A binder for a bacterial sorting domain, one round of substitutions after another

The surface to cover is one face of a small, strand-rich domain. Oily side chains and arginines are mixed along its strands, and a small, mostly nonpolar loop lies beside them. The target is the secretion system C-terminal sorting domain-containing protein from a Cytophagales bacterium. Everything told here, structures and outcomes alike, is the output of computer prediction, and no experiment has checked it.

Target sequence: MAPQLSVYPNPNTGSFTVALEGLNATEPVSITLLNAVGQEQYRYEGTHSAHHAVEGLQLKAGIYLLRVQQGETLQHVRVVIR

The binder is a minibinder of three helices. Its starting sequence is the first working design, the version each trial tries to beat.

Starting binder sequence: SREEMEAELKEKILNLIAMLHLYPDSPEEFVEEVAEEFEEGGGSGEELEEQKEIAVKLTDIAKKAIKKKIREIVELAKEIAQ

Predicted structure:
Amino acid sequence: MAPQLSVYPNPNTGSFTVALEGLNATEPVSITLLNAVGQEQYRYEGTHSAHHAVEGLQLKAGIYLLRVQQGETLQHVRVVIR
Amino acid sequence: SREEMEAELKEKILNLIAMLHLYPDSPEEFVEEVAEEFEEGGGSGEELEEQKEIAVKLTDIAKKAIKKKIREIVELAKEIAQ
């Protein structure tokens, strides 16, 4: 019913899947990964997929924030990279 | 251009909102959340202590980063208004 955003595995090692449930399948989506100080580490802008794969990010271990935006819909999830 | 500056302002605001989602009401709560997420991921005791230390340092870094982002937003908004 309501949009639901999740990331798995979490924690992960720089490879993870973003599960995007309840979003409009025909609207573009923006997926952004930010570090703890708000600097962008990864960005995808394109068509919606129920499961968006992110692979091989070489980031330092730490806490990151994933932002997903579609139109006026904005959701966040905390991603732990080890 | 003004349109470019307005797009930059929007992106800075979105980043601020994302940063605010990283930080619960208190540093102690944040450290506990990090610890719980790390233990659910099967981490070791030594790695857990390192993540706790990182979480404590991130609380201070994040407060400074949020203040800096707010200043940047205000300065850019003033520039647009002129």
């Amino acid at each position: 019913m309501a949009p639901q955003l999740s990331v798995y595995p979490n924690p992960n090692t720089g490879s993870f899947t973003v599960a995007l449930e309840g979003l409009n399948a025909t609207e573009p989506v923006s997926i952004t990964l930010l570090n703890a100080v708000g600097q962008e580490q990864y960005r995808y802008e394109g068509t919606h997929s129920a499961h968006h794969a992110v692979e091989g990010l070489q980031l330092k271990a730490g806490i990151y924030l994933l932002r997903v935006q579609q139109g006026e819909t904005l959701q966040h999830v905390r991603v732990v990279i080890r | 251009s003004r349109e470019e500056m307005e797009a930059e302002l929007k992106e800075k605001i979105l980043n601020l909102i994302a940063m605010l989602h990283l930080y619960p009401d208190s540093p102690e709560e944040f450290v506990e959340e990090v610890a719980e997420e790390f233990e659910e991921g099967g981490g070791s005791g030594e790695e857990l202590e390192e993540q706790k230390e990182i979480a404590v340092k991130l609380t201070d870094i994040a407060k400074k980063a949020i203040k800096k982002k707010i200043r940047e937003i205000v300065e850019l908004a003033k520039e647009i208004a002129q």

In the starting model, helix 1 lies along the target's Leu34, Leu65, Arg67, Leu74 and His76 and reaches the loop of Ala36, Val37 and Gly38. Helix 2 sets acids against target Arg78 and oily side chains against target Ile63. Helix 3 adds contacts to Ile63 and the loop. Where a model places a variant without confidence, its new contacts cannot be read, and only the old ones can guide an explanation.

1. Trial 1 makes three substitutions in the binder: lysine in place of Glu11, phenylalanine in place of Leu14, and alanine in place of Gly43. The predicted grip of this variant on the target loosens, so the working design stays as it is. In helix 1, Glu11 pairs its charge with target Arg43 and Arg67, though target Glu40 is close by, and Leu14 lies against target Arg67 and Leu74. Gly43, in a loop, only grazes target Arg82. The variant has no reliable placement. Lysine probably suits position 11 badly, since it brings a positive charge towards two arginines, but the three changes cannot be separated.

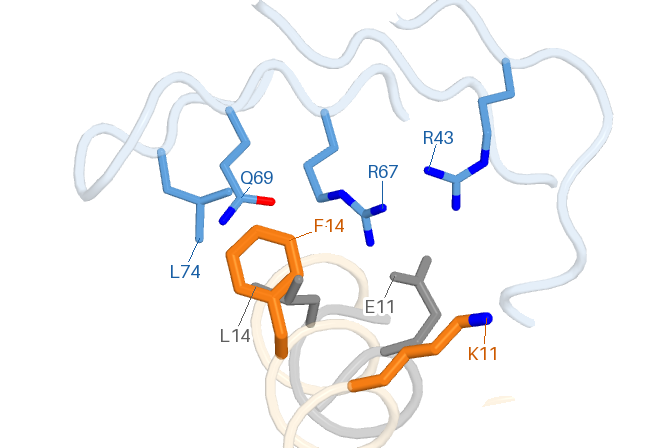
Lysine in place of Glu11 and phenylalanine in place of Leu14, near target Arg43, Arg67, Gln69 and Leu74, with the old side chains gray, the new ones orange and the target's residues blue. In every panel, a dashed line is a polar contact in that particular model; the text follows the consensus of the predictions, so the two can differ.

2. Trial 2 puts tyrosine in place of Asn15 and proline in place of Ala18, both in helix 1. With this pair, the binder is predicted to grip the target worse, and neither substitution is kept. Asn15 rests on target Leu34 and hydrogen-bonds to target Arg67, while Ala18 lightly meets target Leu34, Leu65 and His76. The model cannot place the variant with confidence. Proline fits poorly inside a helix, which may be part of the trouble, but the tyrosine could share the blame.

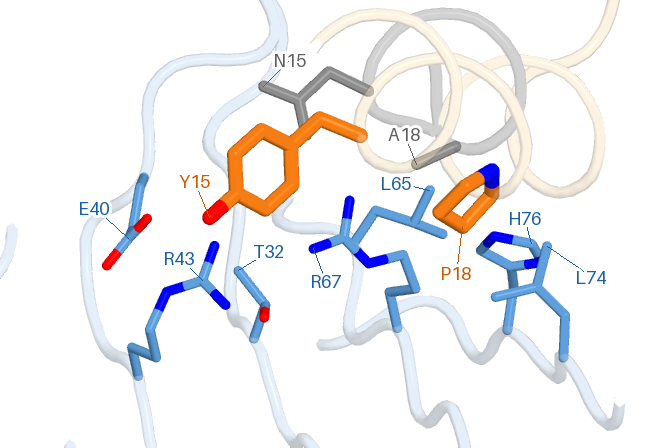
Tyrosine in place of Asn15 and proline in place of Ala18, with target residues including Leu34's neighbours Thr32, Leu65, Arg67, Leu74 and His76.

3. Trial 3 puts aspartate in place of Leu22, at the end of helix 1, and leucine in place of Glu37, in helix 2. On the target, the model gives a probable impairment, and the working design is unchanged. Leu22 nestles against target Ala36 and Leu65, and Glu37 forms a salt bridge with target Arg78. No dependable pose comes back for the variant. The swap plausibly mismatches both sites, with a charge where the target is oily and an oily group where it is charged, though the trial does not show which matters more.

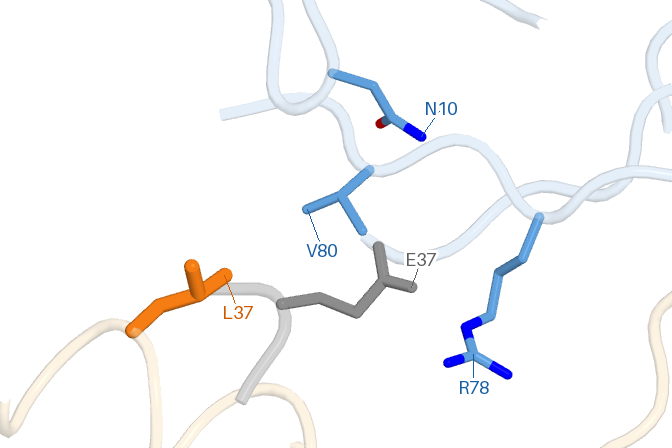
Leucine in place of Glu37, beside target Asn10, Arg78 and Val80.

4. Trial 4 puts threonine in place of Met19, in helix 1, and lysine in place of Glu37, in helix 2. In this double mutant the modelled target binding is diminished, and both substitutions are dropped. Met19 covers target Val37 and Gly38 in the loop, and Glu37 again holds target Arg78 by charge. The variant's position on the target is uncertain. A lysine facing Arg78 would be expected to repel it, but the shorter, more polar threonine may also cost something.

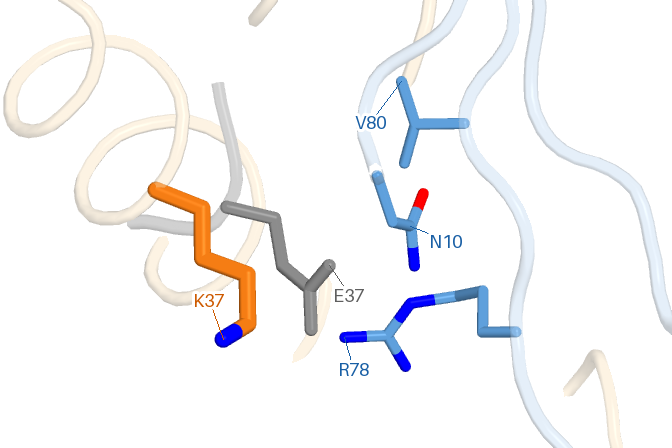
Lysine in place of Glu37, beside target Asn10, Arg78 and Val80.

5. Trial 5 makes a single substitution, glutamate in place of Ala18 in helix 1. The predicted grip of this variant on the target loosens, and Ala18 stays. The alanine makes only slight contact with target Leu34, Leu65 and His76, and the glutamate version cannot be placed confidently. Because nothing else changes, the result belongs to this position. A likely reason is that a charged side chain is a poor partner for the two leucines there.

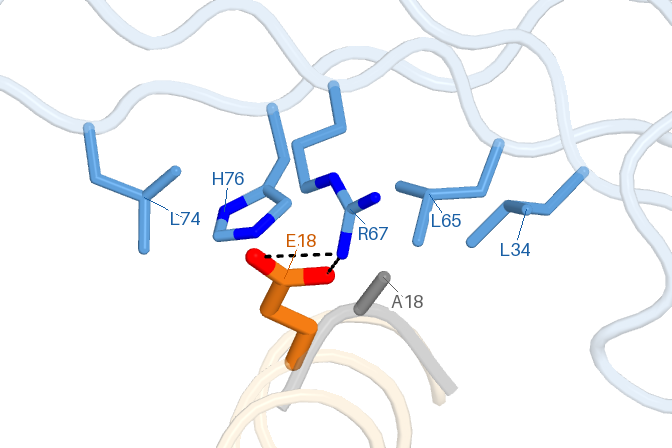
Glutamate in place of Ala18, near target Leu34, Leu65, Arg67, Leu74 and His76.

6. Trial 6 puts leucine in place of Phe38 and serine in place of the binder's Glu40, both in helix 2. With these two, the binder is predicted to grip the target worse, so the working design stands. Neither original residue has a lasting contact with the target, and the variant's pose is not trustworthy. The contacts therefore do not explain the result.

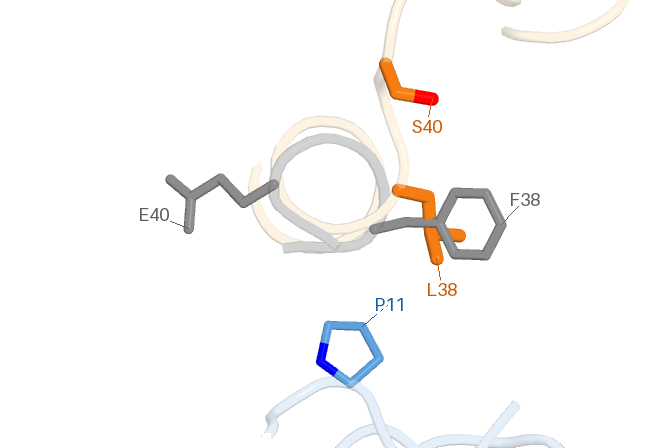
Leucine in place of Phe38 and serine in place of the binder's Glu40, with target Pro11.

7. Trial 7 makes one substitution, methionine in place of Gln51 in helix 3. On the target, the prediction is a probable improvement, and Met51 joins the working design. Gln51 merely skims target Ala61, whereas Met51 settles on target Val80. Elsewhere, the backbone of Leu22 gains a hydrogen bond to target Arg78, Tyr23 comes to lie on target Ala36, and Phe38 on target Pro11. An oily side chain meeting an oily valine probably helps, along with these added contacts.

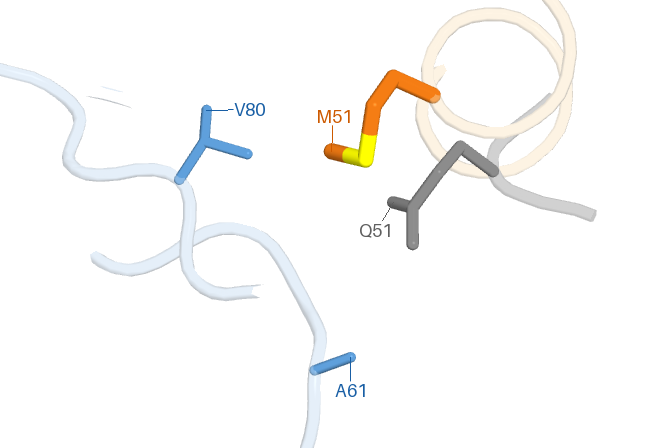
Methionine in place of Gln51, near target Ala61 and Val80.

8. Trial 8 makes three substitutions: glutamine in place of Glu33 and leucine in place of Phe38, both in helix 2, and aspartate in place of Leu58 in helix 3. In this triple mutant the modelled target binding is diminished, and none is kept. Gln33 replaces a salt bridge to target Arg78 with a hydrogen bond. Leu38 leaves target Pro11 and just reaches Arg82. Asp58 still sits by target Ile63 and hydrogen-bonds to its backbone. The whole binder shifts, however: Tyr23, Pro24 and Phe30 gain contact with Ile63, while Glu11 loses its bridge to target Arg43 and Leu14 its contact with target Arg67. The lost helix 1 contacts may explain the decline, but no single substitution can be blamed.

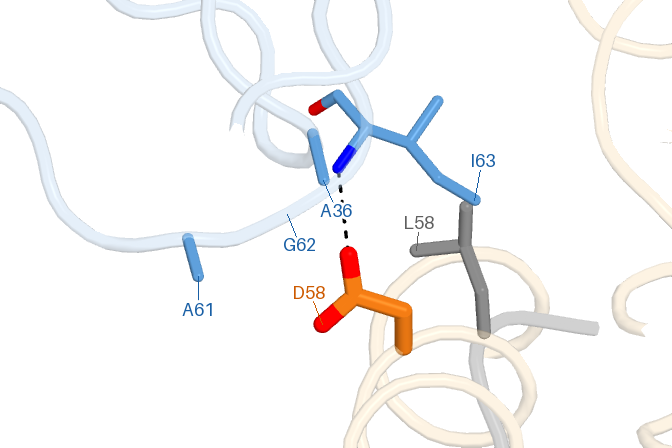
Aspartate in place of Leu58, near target Ala36, Ala61, Gly62 and Ile63.

9. Trial 9 makes one substitution, tyrosine in place of Glu37 in helix 2. The predicted grip of this variant on the target loosens, and Glu37 remains. Tyr37 finds a new surface on target Val80, and Phe30 gains contact with target Ile63, but the salt bridge to target Arg78 is gone. The added contacts apparently do not repay the loss of a negative charge opposite that arginine.

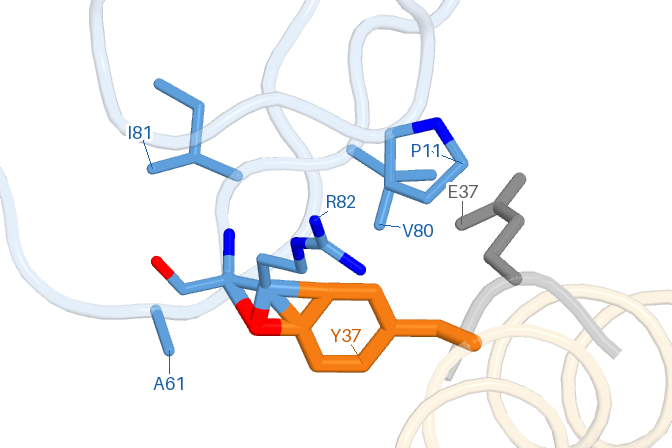
Tyrosine in place of Glu37, near target Pro11, Ala61, Val80, Ile81 and Arg82.

10. Trial 10 puts valine in place of Ala18, in helix 1, and alanine in place of the binder's Glu40, in helix 2. With this pair, the binder is predicted to grip the target about the same, so the working design does not change. Val18 reaches target Leu65, Arg67, Leu74 and His76, more than Ala18 does, while position 40 has no steady contact before or after. Ile17 gains target Leu74 and Phe30 gains Ile63, and Glu11 moves away from the like charge of target Glu40. Against that, Met19 loses target Val37 and Tyr23 loses Ala36. Gains and losses may simply offset each other.

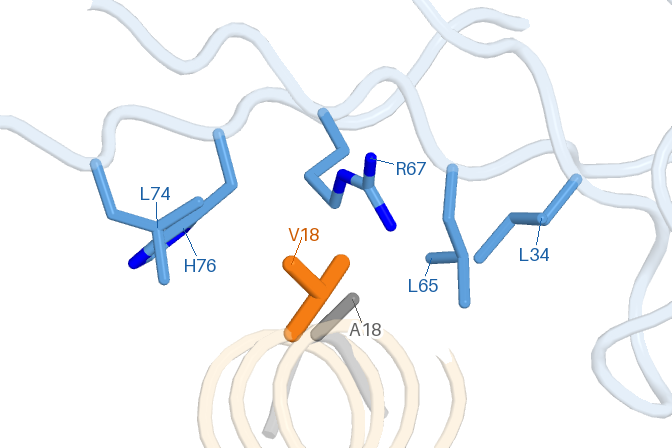
Valine in place of Ala18, near target Leu34, Leu65, Arg67, Leu74 and His76.

11. Trial 11 makes one substitution, lysine in place of Asn15 in helix 1. On the target, the model gives a probable impairment, and a large one; Asn15 stays. In the working design Asn15 rests on target Leu34, and its side chain hydrogen-bonds to the backbone of target Gly38 and to target Arg67. The lysine variant cannot be placed reliably. Its positive charge near Arg67 is a plausible cause of the drop.

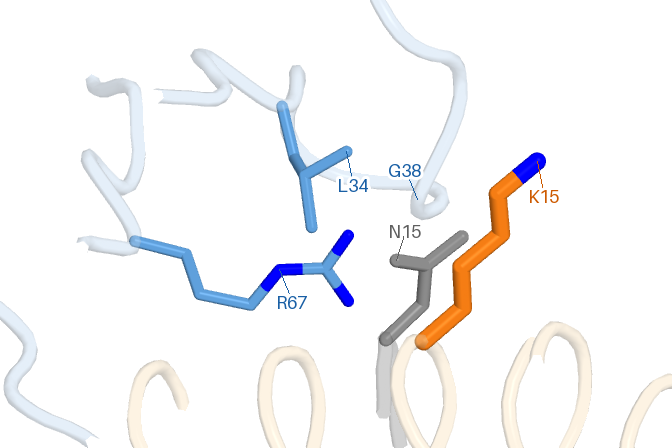
Lysine in place of Asn15, near target Leu34, Gly38 and Arg67.

12. Trial 12 makes two substitutions in helix 3, alanine in place of Glu47 and leucine in place of Ala65. In this double mutant the modelled target binding is greatly diminished, and the working design holds. Glu47 forms a salt bridge with target Arg82, and Ala65 sits against target Val37. The variant has no dependable pose. Alanine cannot replace the lost charge pairing, which may contribute, but the larger leucine may be equally at fault.

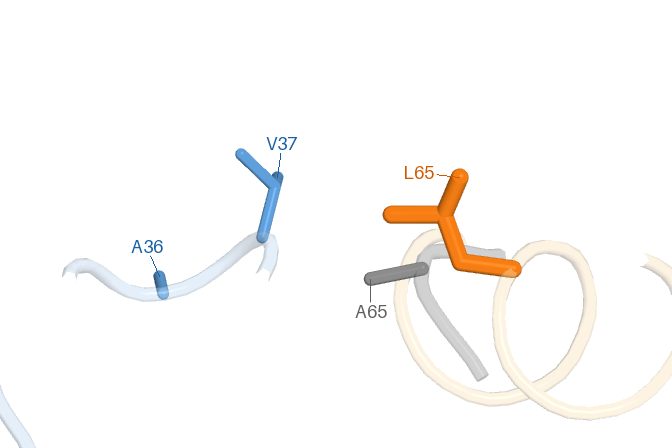
Leucine in place of Ala65, near target Ala36 and Val37.

13. Trial 13 makes three substitutions: valine in place of Ala18 in helix 1, glutamine in place of Glu33 in helix 2, and threonine in place of Leu58 in helix 3. The predicted grip of this variant on the target tightens, and all three are carried forward. Val18 covers target Leu65, Arg67, Leu74 and His76. Gln33 exchanges a salt bridge with target Arg78 for a hydrogen bond, and Thr58 touches target Ala36 and Ile63 more lightly than Leu58 touched Ile63. Ile17 gains Leu74, Phe30 gains Ile63, and Glu11 is no longer crowded by target Glu40. The fuller oily contact along helix 1 may help, but the trial does not isolate it.

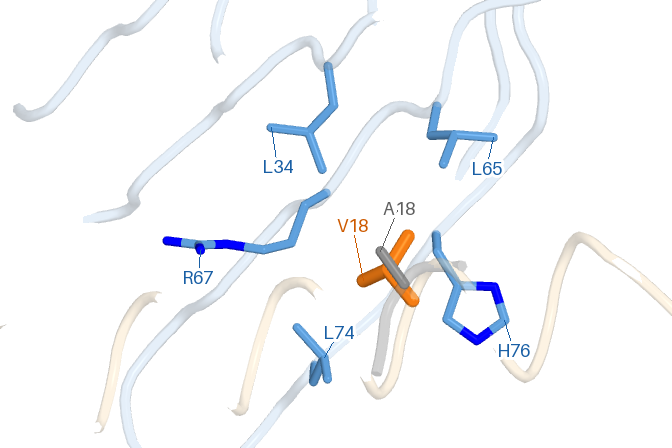
Valine in place of Ala18 in the triple variant, near target Leu34, Leu65, Arg67, Leu74 and His76.

14. Trial 14 puts tyrosine in place of Val18 in helix 1, aspartate in place of Val34 in helix 2, and phenylalanine in place of Met51 in helix 3. With these three, the binder is predicted to grip the target far worse, and all are dropped. Val18 covers its four target neighbours, Val34 lies on target Ile63, and Met51 spans Ile63 and Val80. The variant's placement is unreliable. A charged aspartate facing Ile63 is one likely fault, though the two larger aromatic side chains cannot be cleared.

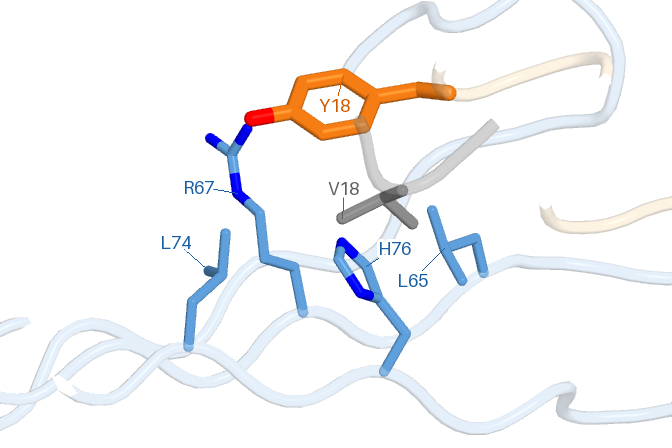
Tyrosine in place of Val18, near target Leu65, Arg67, Leu74 and His76.

15. Trial 15 puts leucine in place of Phe38, in helix 2, and tyrosine in place of Thr59, in helix 3. On the target, the prediction is a probable improvement, and both enter the working design. Yet Leu38 keeps only target Val80, where Phe38 also meets Pro11, and position 59 has no steady contact before or after. Met19 also loses target Leu65. The contacts do not account for the gain, and it cannot be assigned to either substitution.

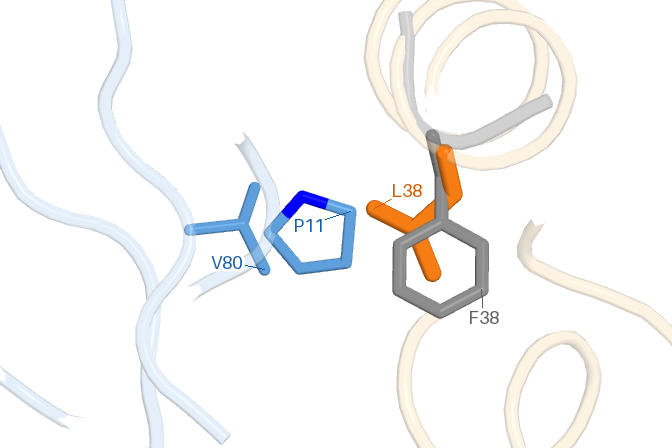
Leucine in place of Phe38, near target Pro11 and Val80.

16. Trial 16 puts valine in place of Met19, in helix 1, and tyrosine in place of Gln33, in helix 2. In this double mutant the modelled target binding is diminished, and neither is kept. Val19 has only a light touch on target Val37, Gly38 and Leu65. Tyr33 still lies against target Arg78 but gives up the hydrogen bond, and Glu37 loses its salt bridge to the same arginine. New contacts appear too: His21 hydrogen-bonds to target His76, Leu38 leans on Arg82, and the backbone of Gly41 hydrogen-bonds to Arg82. The weaker polar hold on Arg78 may outweigh them.

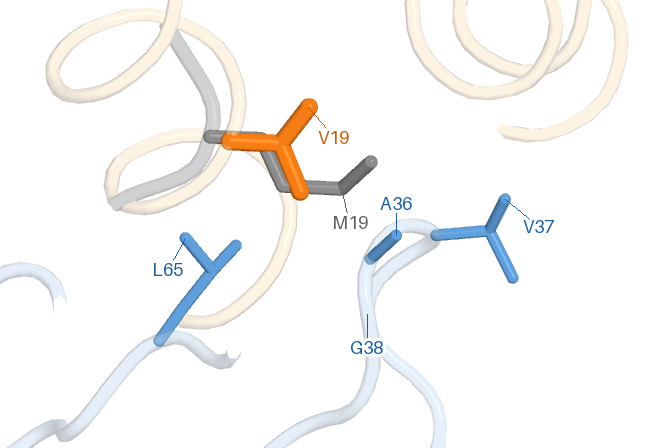
Valine in place of Met19, near target Ala36, Val37, Gly38 and Leu65.

17. Trial 17 puts phenylalanine in place of Leu38, in helix 2, and glutamine in place of Met51, in helix 3. The predicted grip of this variant on the target tightens, and both are carried forward, restoring the starting residues at these positions. Phe38 regains target Pro11 while keeping Val80. Gln51 only skims Val80, and Tyr23 loses Ala36. The broader aromatic ring may explain the gain, but the change at position 51 came with it.

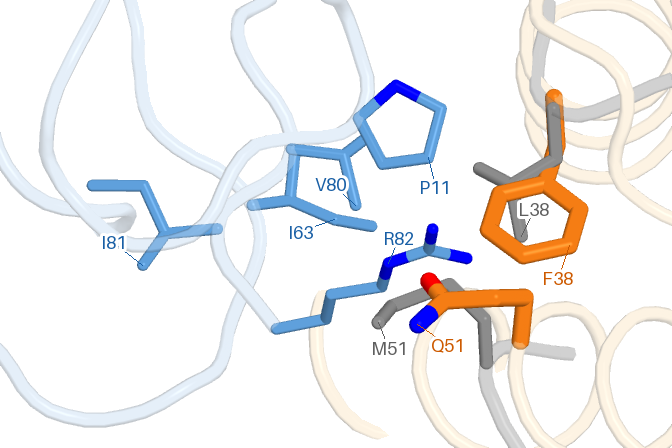
Phenylalanine in place of Leu38 and glutamine in place of Met51, near target Pro11, Ile63, Val80, Ile81 and Arg82.

The variant from trial 17 is the best design overall, and its predicted advantage over the start is large. It differs from the start at four positions: Val18, Gln33, Thr58 and Tyr59.

Final binder sequence: SREEMEAELKEKILNLIVMLHLYPDSPEEFVEQVAEEFEEGGGSGEELEEQKEIAVKTYDIAKKAIKKKIREIVELAKEIAQ

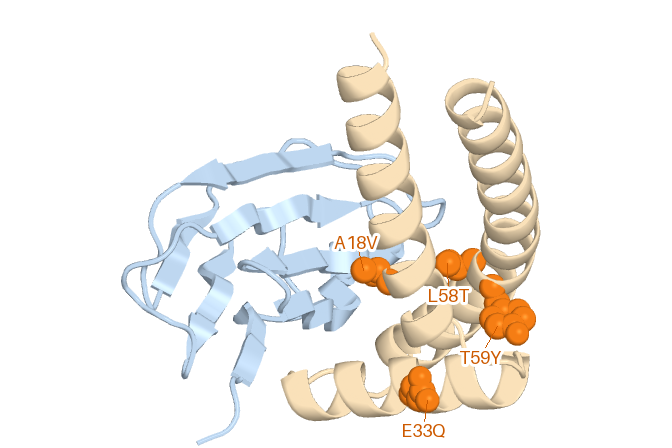
The whole final complex, with the target pale blue, the binder pale orange, and the side chains that differ from the start shown as orange spheres.

What does this target want from a binder? The predictions favor a helix 1 that combines oily and polar contacts. Asn15 is the clearest case: lysine alone costs a great deal, and tyrosine also fails, though in company. Position 18 favors a small or medium oily side chain. Alanine and valine both serve, glutamate alone does harm, and proline and tyrosine appear only in losing combinations. Methionine at 19 looks better than threonine or valine over the Val37 loop, and Leu22 looks better than aspartate, but those comparisons all come from paired changes.

The target's arginines favor acids or neutral polar partners. Glu37, facing Arg78, is the best supported: tyrosine alone weakens the prediction, and leucine and lysine fail in pairs. Glu11 and Glu47 probably serve Arg43, Arg67 and Arg82 in the same way. At position 33, glutamine can stand in for glutamate, since it belongs to the final design, although it also appears in a losing trial.

Around Ile63, the predictions favor keeping Val34 and Phe30 oily, and Thr58 is acceptable there. Ala65, small beside Val37, is best left alone until leucine is tested by itself. Positions 38 and 51 depend on their surroundings: leucine at 38 both wins and loses, and methionine at 51 helps early yet is later replaced in a winning pair. Tyr59 has no steady contact to explain its place.

What to avoid, then, is positive charge facing the arginines, acids against the oily patches, and proline within helix 1. The single substitutions support this advice most firmly; the rest awaits trials that change one residue at a time.